User: This site mixes exposed leucines and methionines with polar and charged residues, so a binder has to cover greasy surface without stranding hydrogen-bonding groups. The target is an HTH araC/xylS-type domain-containing protein from Flavobacteriaceae, and the binder is a nanobody.

Target sequence: MIKKGIKEHKVTLTPEDIQIIRDVHDMIINNLDKDLPTLQDLARQKGTNEYKLKYGFKQIYGTTIFRFLIRERLRMARTLIQHSSLTIKQIIQMTGFKSKTHFSRAFKDKYGMSPTDLRL

Starting nanobody: QVQLVETGGGSVQAGDSLTLSCAASERNLLNRFVGWYRQVPGKEREPVAALSRNDDSTNYADSVEGRFTISRDNAKNTMYLRMSSLKPEDTAVYYCAALGPTSTTEWLLYWGQGTQVTVSS

Modelled complex:
């Protein structure tokens, strides 16, 4: 009986493909404040295709590129709220969120409290 | 290993200028949030100046605004604090700080060991 990894997101990756996906991960970590290129543009820039990038990233890191970006932005924001003198407005700008409303909702969904509450 | 090293501290007279340097061991460490903090013995470490990567905006404590300037030289992987019109109340140990990820996917402020600035009246 053949058991299959039947899901379209299970992708075969060469060592070169894995390195490309690791490079994307590191690029995100180092540029959290910047807009992420479209998946198409990112794949072109890295010399891969959208399918490998999308499903390869999820296979290696266990989450989508977008979810990873938001998670890391929120983790960075939490540290700045707890340990810096920056205003919430400055922290939002540094973490690449485009609006206070979106930031506050995402932050509260992740941490169970508002950014202002964490600072108190 | 993430390392920050402050240099340039010393003893000066009120009204003098002094420039502090902070060298980072990793090339991307100073590309995010960076800042200067200071601590007088027996008191909490307080923020002095910060530089944001997003729009290169600066933030200064009210007590130093107009007198201190934070800057960054990416080619040298070094951050600076130019201090002018120094006052005795600026006497403190000065620390640089930089935001970076840990090996466990957390974000921390990394700190230098500090450099002493002493301003005599």
């Amino acid at each position: 009986m053949i058991k299959k990894g039947i899901k379209e997101h299970k992708v075969t990756l060469t060592p070169e493909d894995i390195q490309i996906i690791r490079d994307v991960h590191d690029m995100i970590i180092n540029n959290l404040d910047k807009d992420l290129p479209t998946l198409q543009d990112l794949a072109r820039q890295k010399g891969t295709n959208e399918y490998k990038l999308k499903y390869g990233f999820k296979q290696i890191y266990g989450t989508t590129i977008f979810r990873f970006l938001i998670r890391e932005r929120l983790r960075m924001a939490r540290t700045l709220i707890q340990h810096s003198s920056l205003t919430i407005k400055q922290i939002i700008q540094m973490t690449g969120f485009k609006s206070k409303t979106h930031f506050s909702r995402a932050f509260k969904d992740k941490y169970g409290m508002s950014p202002t509450d964490l600072r108190l | 290993q993430v390392q920050l090293v402050e240099t340039g501290g010393g003893s000066v007279q009120a009204g003098d200028s002094l420039t502090l340097s902070c060298a980072a061991s990793e090339r991307n460490l100073l590309n995010r949030f960076v800042g200067w903090y200071r601590q007088v013995p027996g008191k909490e470490r307080e923020p002095v100046a910060a530089l944001s990567r997003n729009d290169d905006s600066t933030n200064y404590a009210d007590s130093v605004e107009g007198r201190f300037t934070i800057s960054r030289d990416n080619a040298k992987n070094t951050m600076y604090l130019r201090m002018s019109s120094l006052k005795p109340e600026d006497t403190a140990v000065y620390y640089c700080a930089a935001l970076g990820p840990t090996s466990t996917t957390e974000w921390l402020l990394y700190w230098g060991q500090g450099t002493q600035v002493t301003v005599s009246s």

How do they meet?

Reply: All structures and binding effects here are computed rather than measured. With each chain numbered sequentially, the binder's F33 in CDR1 lies against target L80, L86 and M94, while its L99 and W107 in CDR3 rest along the target helix bearing M76. Binder R32 and R53 form hydrogen bonds around target N30.

User: The first round combines N59D in CDR2 with L99Y and P101I in CDR3. N59 grazes target S85, L86 and Q90, L99 sits against M76, T79 and L80, and P101 brushes I29. How does the variant's affinity compare with the start?

Reply: It is predicted to fall short, so the start remains the current lead. No reliable pose emerges. Tyrosine may crowd the target helix, but any of the mutations could be responsible.

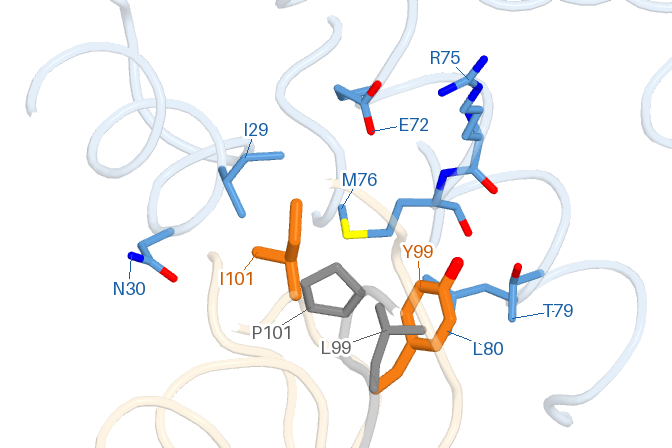
L99Y and P101I laid onto the earlier pose near target I29, M76, T79 and L80, with old side chains gray, new ones orange and target residues blue. Here and below, any dashes link polar atoms that lie close in one sampled model; the text counts only contacts that most of the models share.

User: Binder F33 and L99 cover the hydrophobic patch, while R53 in CDR2 hydrogen-bonds to target N30 and N31 and lies by D33 and K34. If you tried F33L, R53G and L99R, what would you anticipate?

Reply: A decline in predicted binding, so the lead stays. The pose is uncertain, though burying arginine's charge among hydrophobic residues is a plausible cost.

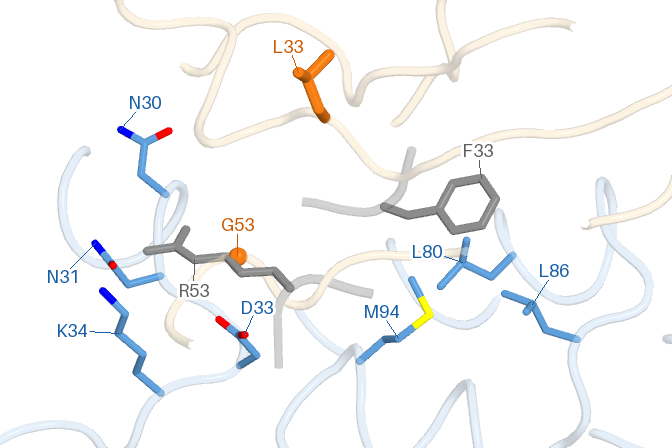
R53G and F33L with target N30, N31, D33, K34, L80, L86 and M94.

User: Does R53G alone, replacing that same arginine, strengthen binding?

Reply: Yes, modelled binding strengthens, making this the current lead. Glycine has no steady contact, but binder S52 now meets target L86, and binder S57 and T58 hydrogen-bond to target Q90. Removing a positive charge beside target K34, or letting the loop resettle, may outweigh the lost hydrogen bonds.

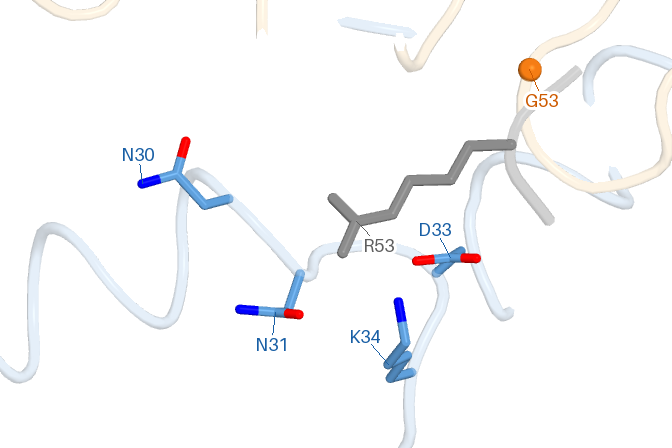
R53G beside target N30, N31, D33 and K34.

User: Binder D56 in CDR2 has no lasting contact with the target. How does D56A compare with the current lead?

Reply: It falls far short in predicted affinity and is set aside. There is no dependable pose, and the contacts do not explain the loss.

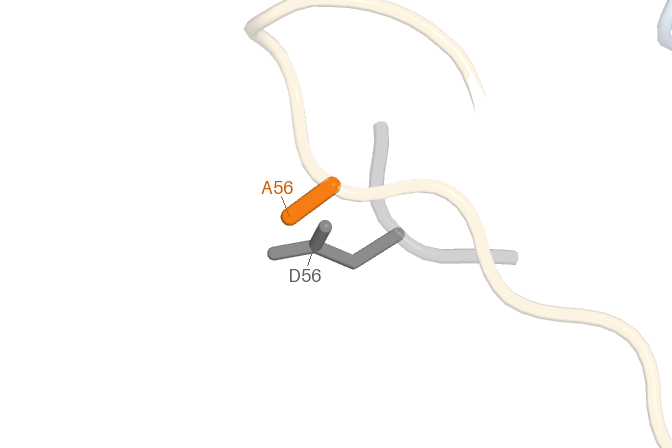
D56A, with no target residue close enough to be drawn.

User: What would you expect from R32N, D56A and T105G together? R32 in CDR1 hydrogen-bonds to target N30, T105 in CDR3 to target R75, and D56 has no steady partner.

Reply: A predicted improvement, and all three carry forward. The pose shifts. Binder N32 hydrogen-bonds to the backbone of target I29 and L32 and rests on M76, while binder N28 and N31 engage target N30. G105 only skims target E72 and R75, and A56 stays free. The short amide may suit that exposed backbone, but its contribution is not isolated. Evidently the effect of D56A depends on its company.

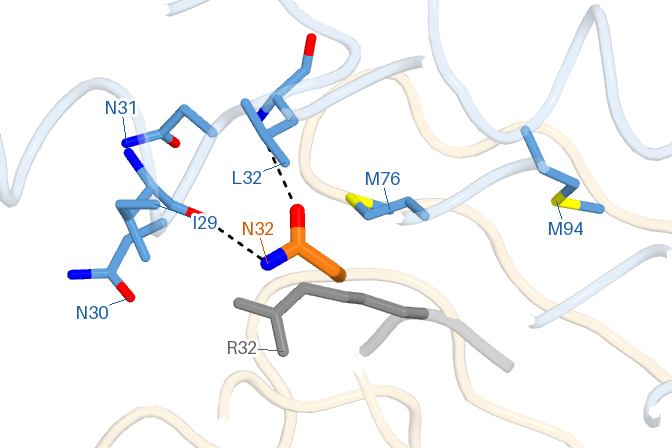
R32N among target I29, N30, L32 and M76.

User: Binder F33 contacts target L80, L86 and M94, and L108 in CDR3 just reaches target T79. Do F33G and L108V strengthen binding?

Reply: No, computed binding gets much weaker, and the lead holds. No convincing pose remains. Deleting the ring probably leaves the hydrophobic patch uncovered.

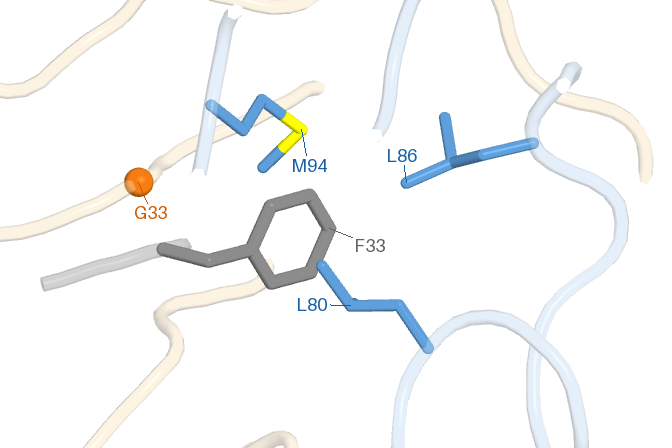
F33G facing target L80, L86 and M94.

User: How does a variant with N31Q, F33W and L99Y compare? Binder N31 in CDR1 hydrogen-bonds to target N30, while F33 and L99 flank target L80.

Reply: It is predicted to fall far below the lead and is dropped. Its placement is unresolved. Two enlarged side chains may overfill the space over the patch, though the longer amide could also contribute.

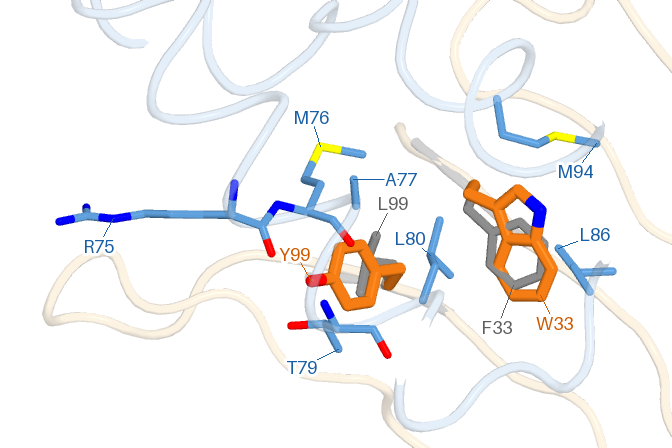
L99Y and F33W laid onto the earlier pose near target M76, T79, L80, L86 and M94.

User: What would you anticipate from F33Y alone, at the ring touching target L80, L86 and M94?

Reply: A large decline in modelled binding, so phenylalanine stays. Tyrosine touches the same residues, but the binder's framework Y37 and CDR3 L109 lose contact with target S84. The added hydroxyl may be poorly accommodated in these greasy surroundings, nudging the neighboring interface apart.

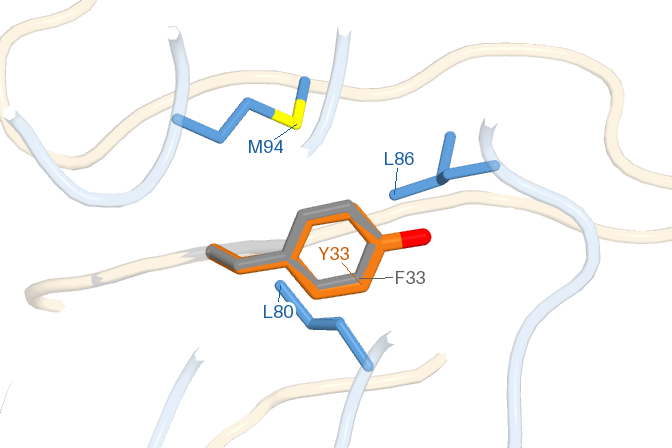
F33Y against target L80, L86 and M94.

User: In CDR2, N54 hydrogen-bonds to target N31, and N59 leans on target Q90 and M94. Do N54P and N59D strengthen binding?

Reply: No, predicted binding is much weaker, and neither is kept. Without a trustworthy pose the reasons are tentative: proline removes hydrogen-bond donors and constrains the loop, while aspartate brings charge beside a methionine.

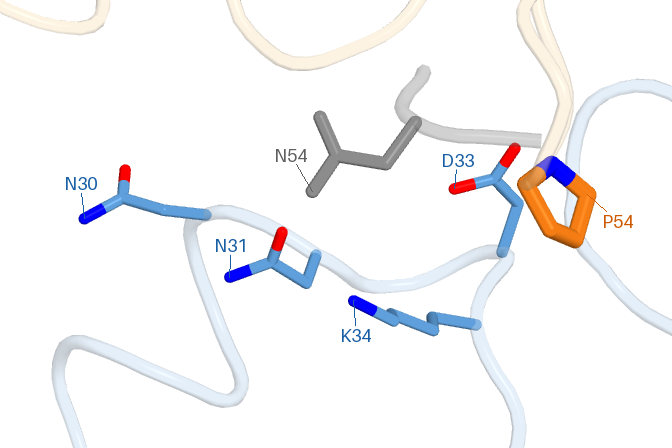
N54P laid onto the earlier pose near target N30, N31, D33 and K34.

User: This round has F33Q, G53F and L99I. Binder F33 and L99 sit on the hydrophobic patch, and the G53 backbone now hydrogen-bonds to target D33. How does it compare?

Reply: Its computed affinity falls far short, leaving the lead unchanged. Q33 touches target M76 and M94 and bonds to the latter's backbone, but leaves L80 and L86. F53 lies against target N30, N31, D33 and M76, and I99 keeps leucine's partners. CDR1 loses hydrogen bonds to target I29 and N30. Uncovered leucines and a displaced loop are both plausible causes.

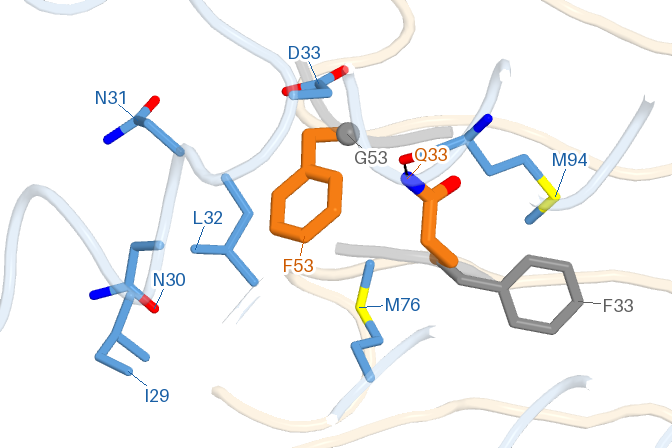
G53F and F33Q with target N30, N31, D33, M76 and M94.

User: S57 in CDR2 lightly touches target Q93 and M94. If you tried S57N, what would you expect?

Reply: An improvement in predicted binding, giving a new lead. Asparagine nestles against target Q93 and hydrogen-bonds to both its side chain and its backbone. The amide probably spans a gap that serine cannot.

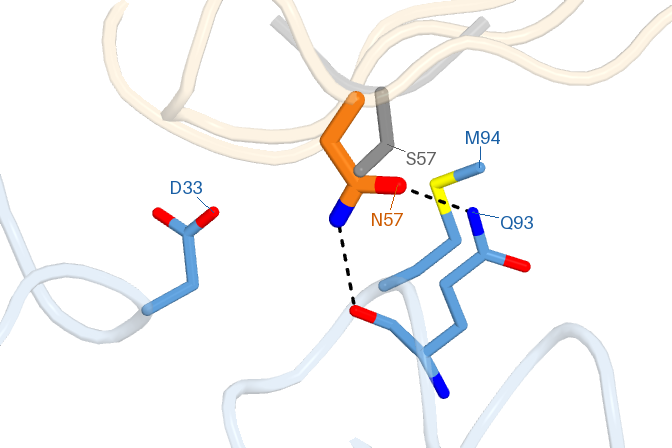
S57N near target D33, Q93 and M94.

User: N28 in CDR1 rests against target N30. Does N28G strengthen binding?

Reply: No, modelled binding stays about the same, and the lead keeps N28. Glycine hardly reaches target N30, which suggests that this contact contributes little.

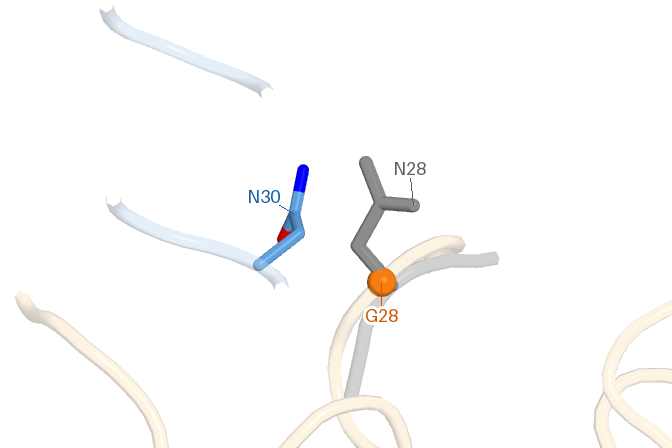
N28G beside target N30.

User: How does the combination S52N, L99P and W107Y compare? S52 in CDR2 bonds to target D33 and touches M94. L99 lies on the target helix. W107 covers target I29, L32, R75 and M76 and hydrogen-bonds to E72 and, through its backbone, T79.

Reply: It is predicted to trail the lead by far and is discarded. No clear pose emerges. Proline may distort CDR3, and tyrosine probably cannot reproduce the indole's broad surface and well-placed NH.

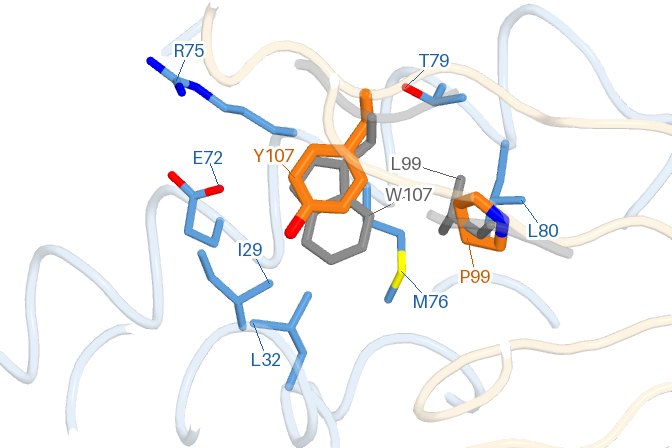
W107Y and L99P with target I29, L32, E72, R75, M76, T79 and L80.

User: What would you anticipate from S52R, P101V and L109V? Binder S52 meets target D33 and M94, P101 meets target I29, and L109 meets target H83 and S84.

Reply: A steep predicted decline, so the lead stands. R52 trades target D33 for Q93, V101 only grazes target I29, and V109 loses target S84, as does binder Y37. Binder N32 also loses its bond to target I29. A long arginine and shortened packing may loosen several edges at once.

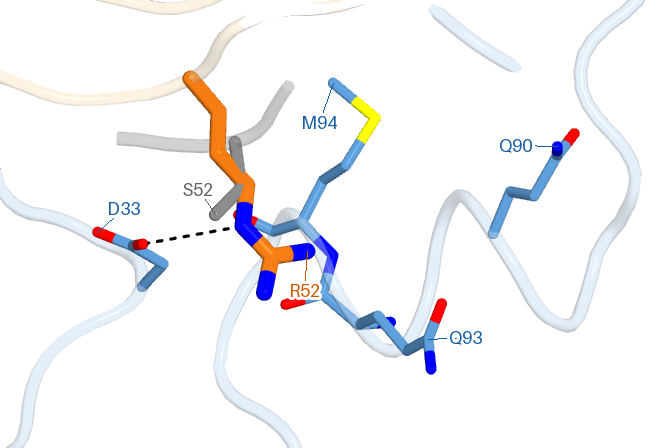
S52R among target D33, Q90, Q93 and M94.

User: Do N32Q, N54S and T58I strengthen binding? Binder N32 bonds to the backbone of target I29 and L32 and touches M76. In CDR2, the N54 backbone bonds to target D33, and T58 brushes target Q93 and M94.

Reply: No, computed binding is essentially unchanged, and none carries forward. Q32 retains only the bond to target I29, S54 adds a side-chain bond to target D33 and touches K34, and I58 remains marginal. Gains and losses may cancel.

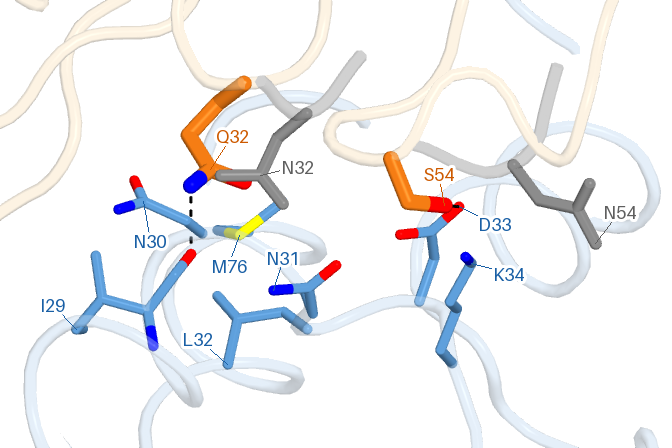
N32Q and N54S near target I29, L32, D33, K34 and M76.

User: Binder L99 contacts target M76, T79 and L80, and L108 skims T79. How does the variant with L99I and L108V compare?

Reply: It outperforms the lead in the predictions and replaces it. Both residues keep the same partners, so contacts do not explain the gain. Beta-branched side chains might steady CDR3, but neither mutation can be credited alone.

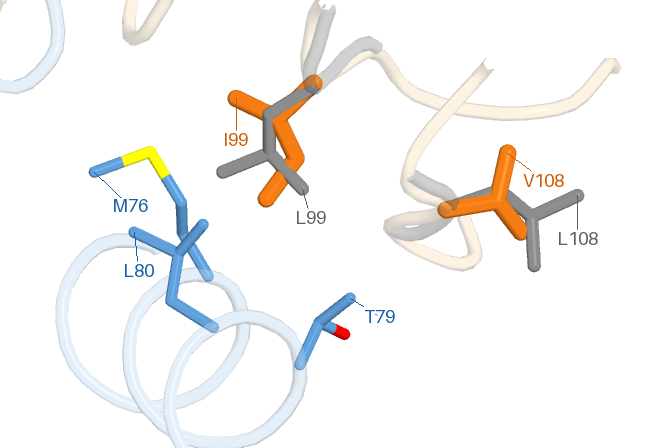
L99I and L108V beside target M76, T79 and L80.

User: What would you expect from I99V, W107E and V108H? Binder I99 covers target M76, T79 and L80, W107 spans target I29, L32, R75 and M76 while bonding to E72 and T79, and V108 grazes T79.

Reply: A large drop in predicted binding, so the lead remains. V99 loses target T79, which H108 scarcely touches. E107 still meets target R75 but puts negative charge near E72. That repulsion and the missing indole are likely costs.

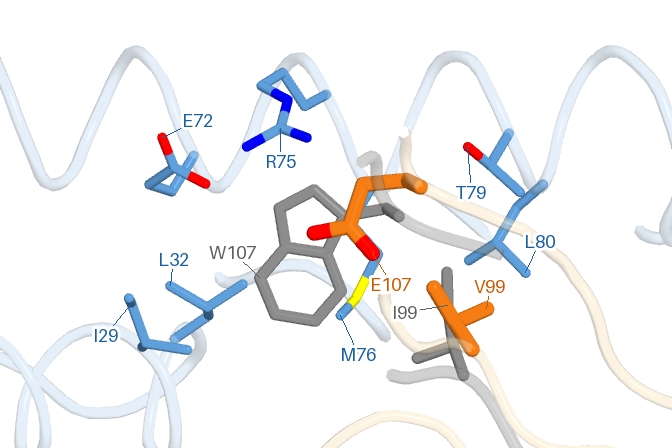
W107E and I99V with target I29, L32, E72, R75, M76, T79 and L80.

User: Which design is best overall?

Reply: The one carrying R32N, R53G, D56A, S57N, L99I, T105G and L108V. It is predicted to bind far better than the start, with a confidently modelled interface.

Final sequence: QVQLVETGGGSVQAGDSLTLSCAASERNLLNNFVGWYRQVPGKEREPVAALSGNDANTNYADSVEGRFTISRDNAKNTMYLRMSSLKPEDTAVYYCAAIGPTSTGEWVLYWGQGTQVTVSS

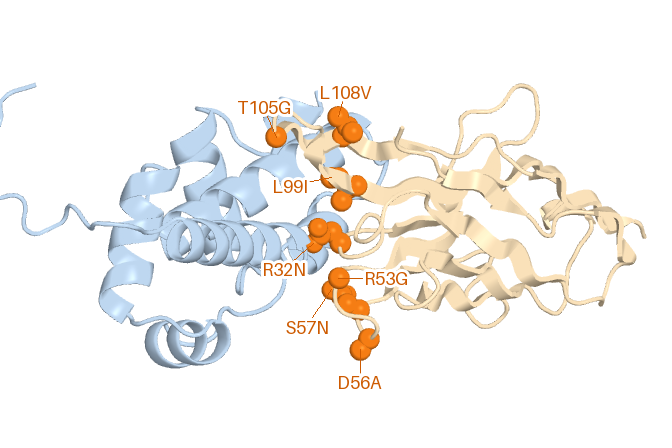
The whole final complex, with the target pale blue, the binder pale orange and side chains that differ from the start as orange spheres.

User: What does this target want from a binder?

Reply: The predictions favor a closely fitted hydrophobic center: phenylalanine at binder position 33 over target L80, L86 and M94, isoleucine or leucine at 99 over target M76, T79 and L80, and tryptophan at 107 bonding to target E72. The case for F33 is clearest, because 99 and 107 change only alongside other positions.

Around that center, they favor asparagine at binder 57 reaching target Q93, glycine at 53 beside target D33 and K34, and probably an amide at 32 for the target backbone. Keeping binder S52 against target D33, and binder Y37 and L109 against target S84, also looks useful, while position 28 tolerates glycine.

They disfavor even an added hydroxyl on binder F33, and arginine beside target K34. Combinations placing tyrosine, proline or arginine at binder 99, aspartate at 59 or glutamate at 107 also fare poorly. Even a residue without target contacts, such as binder 56, needs judging together with the mutations around it.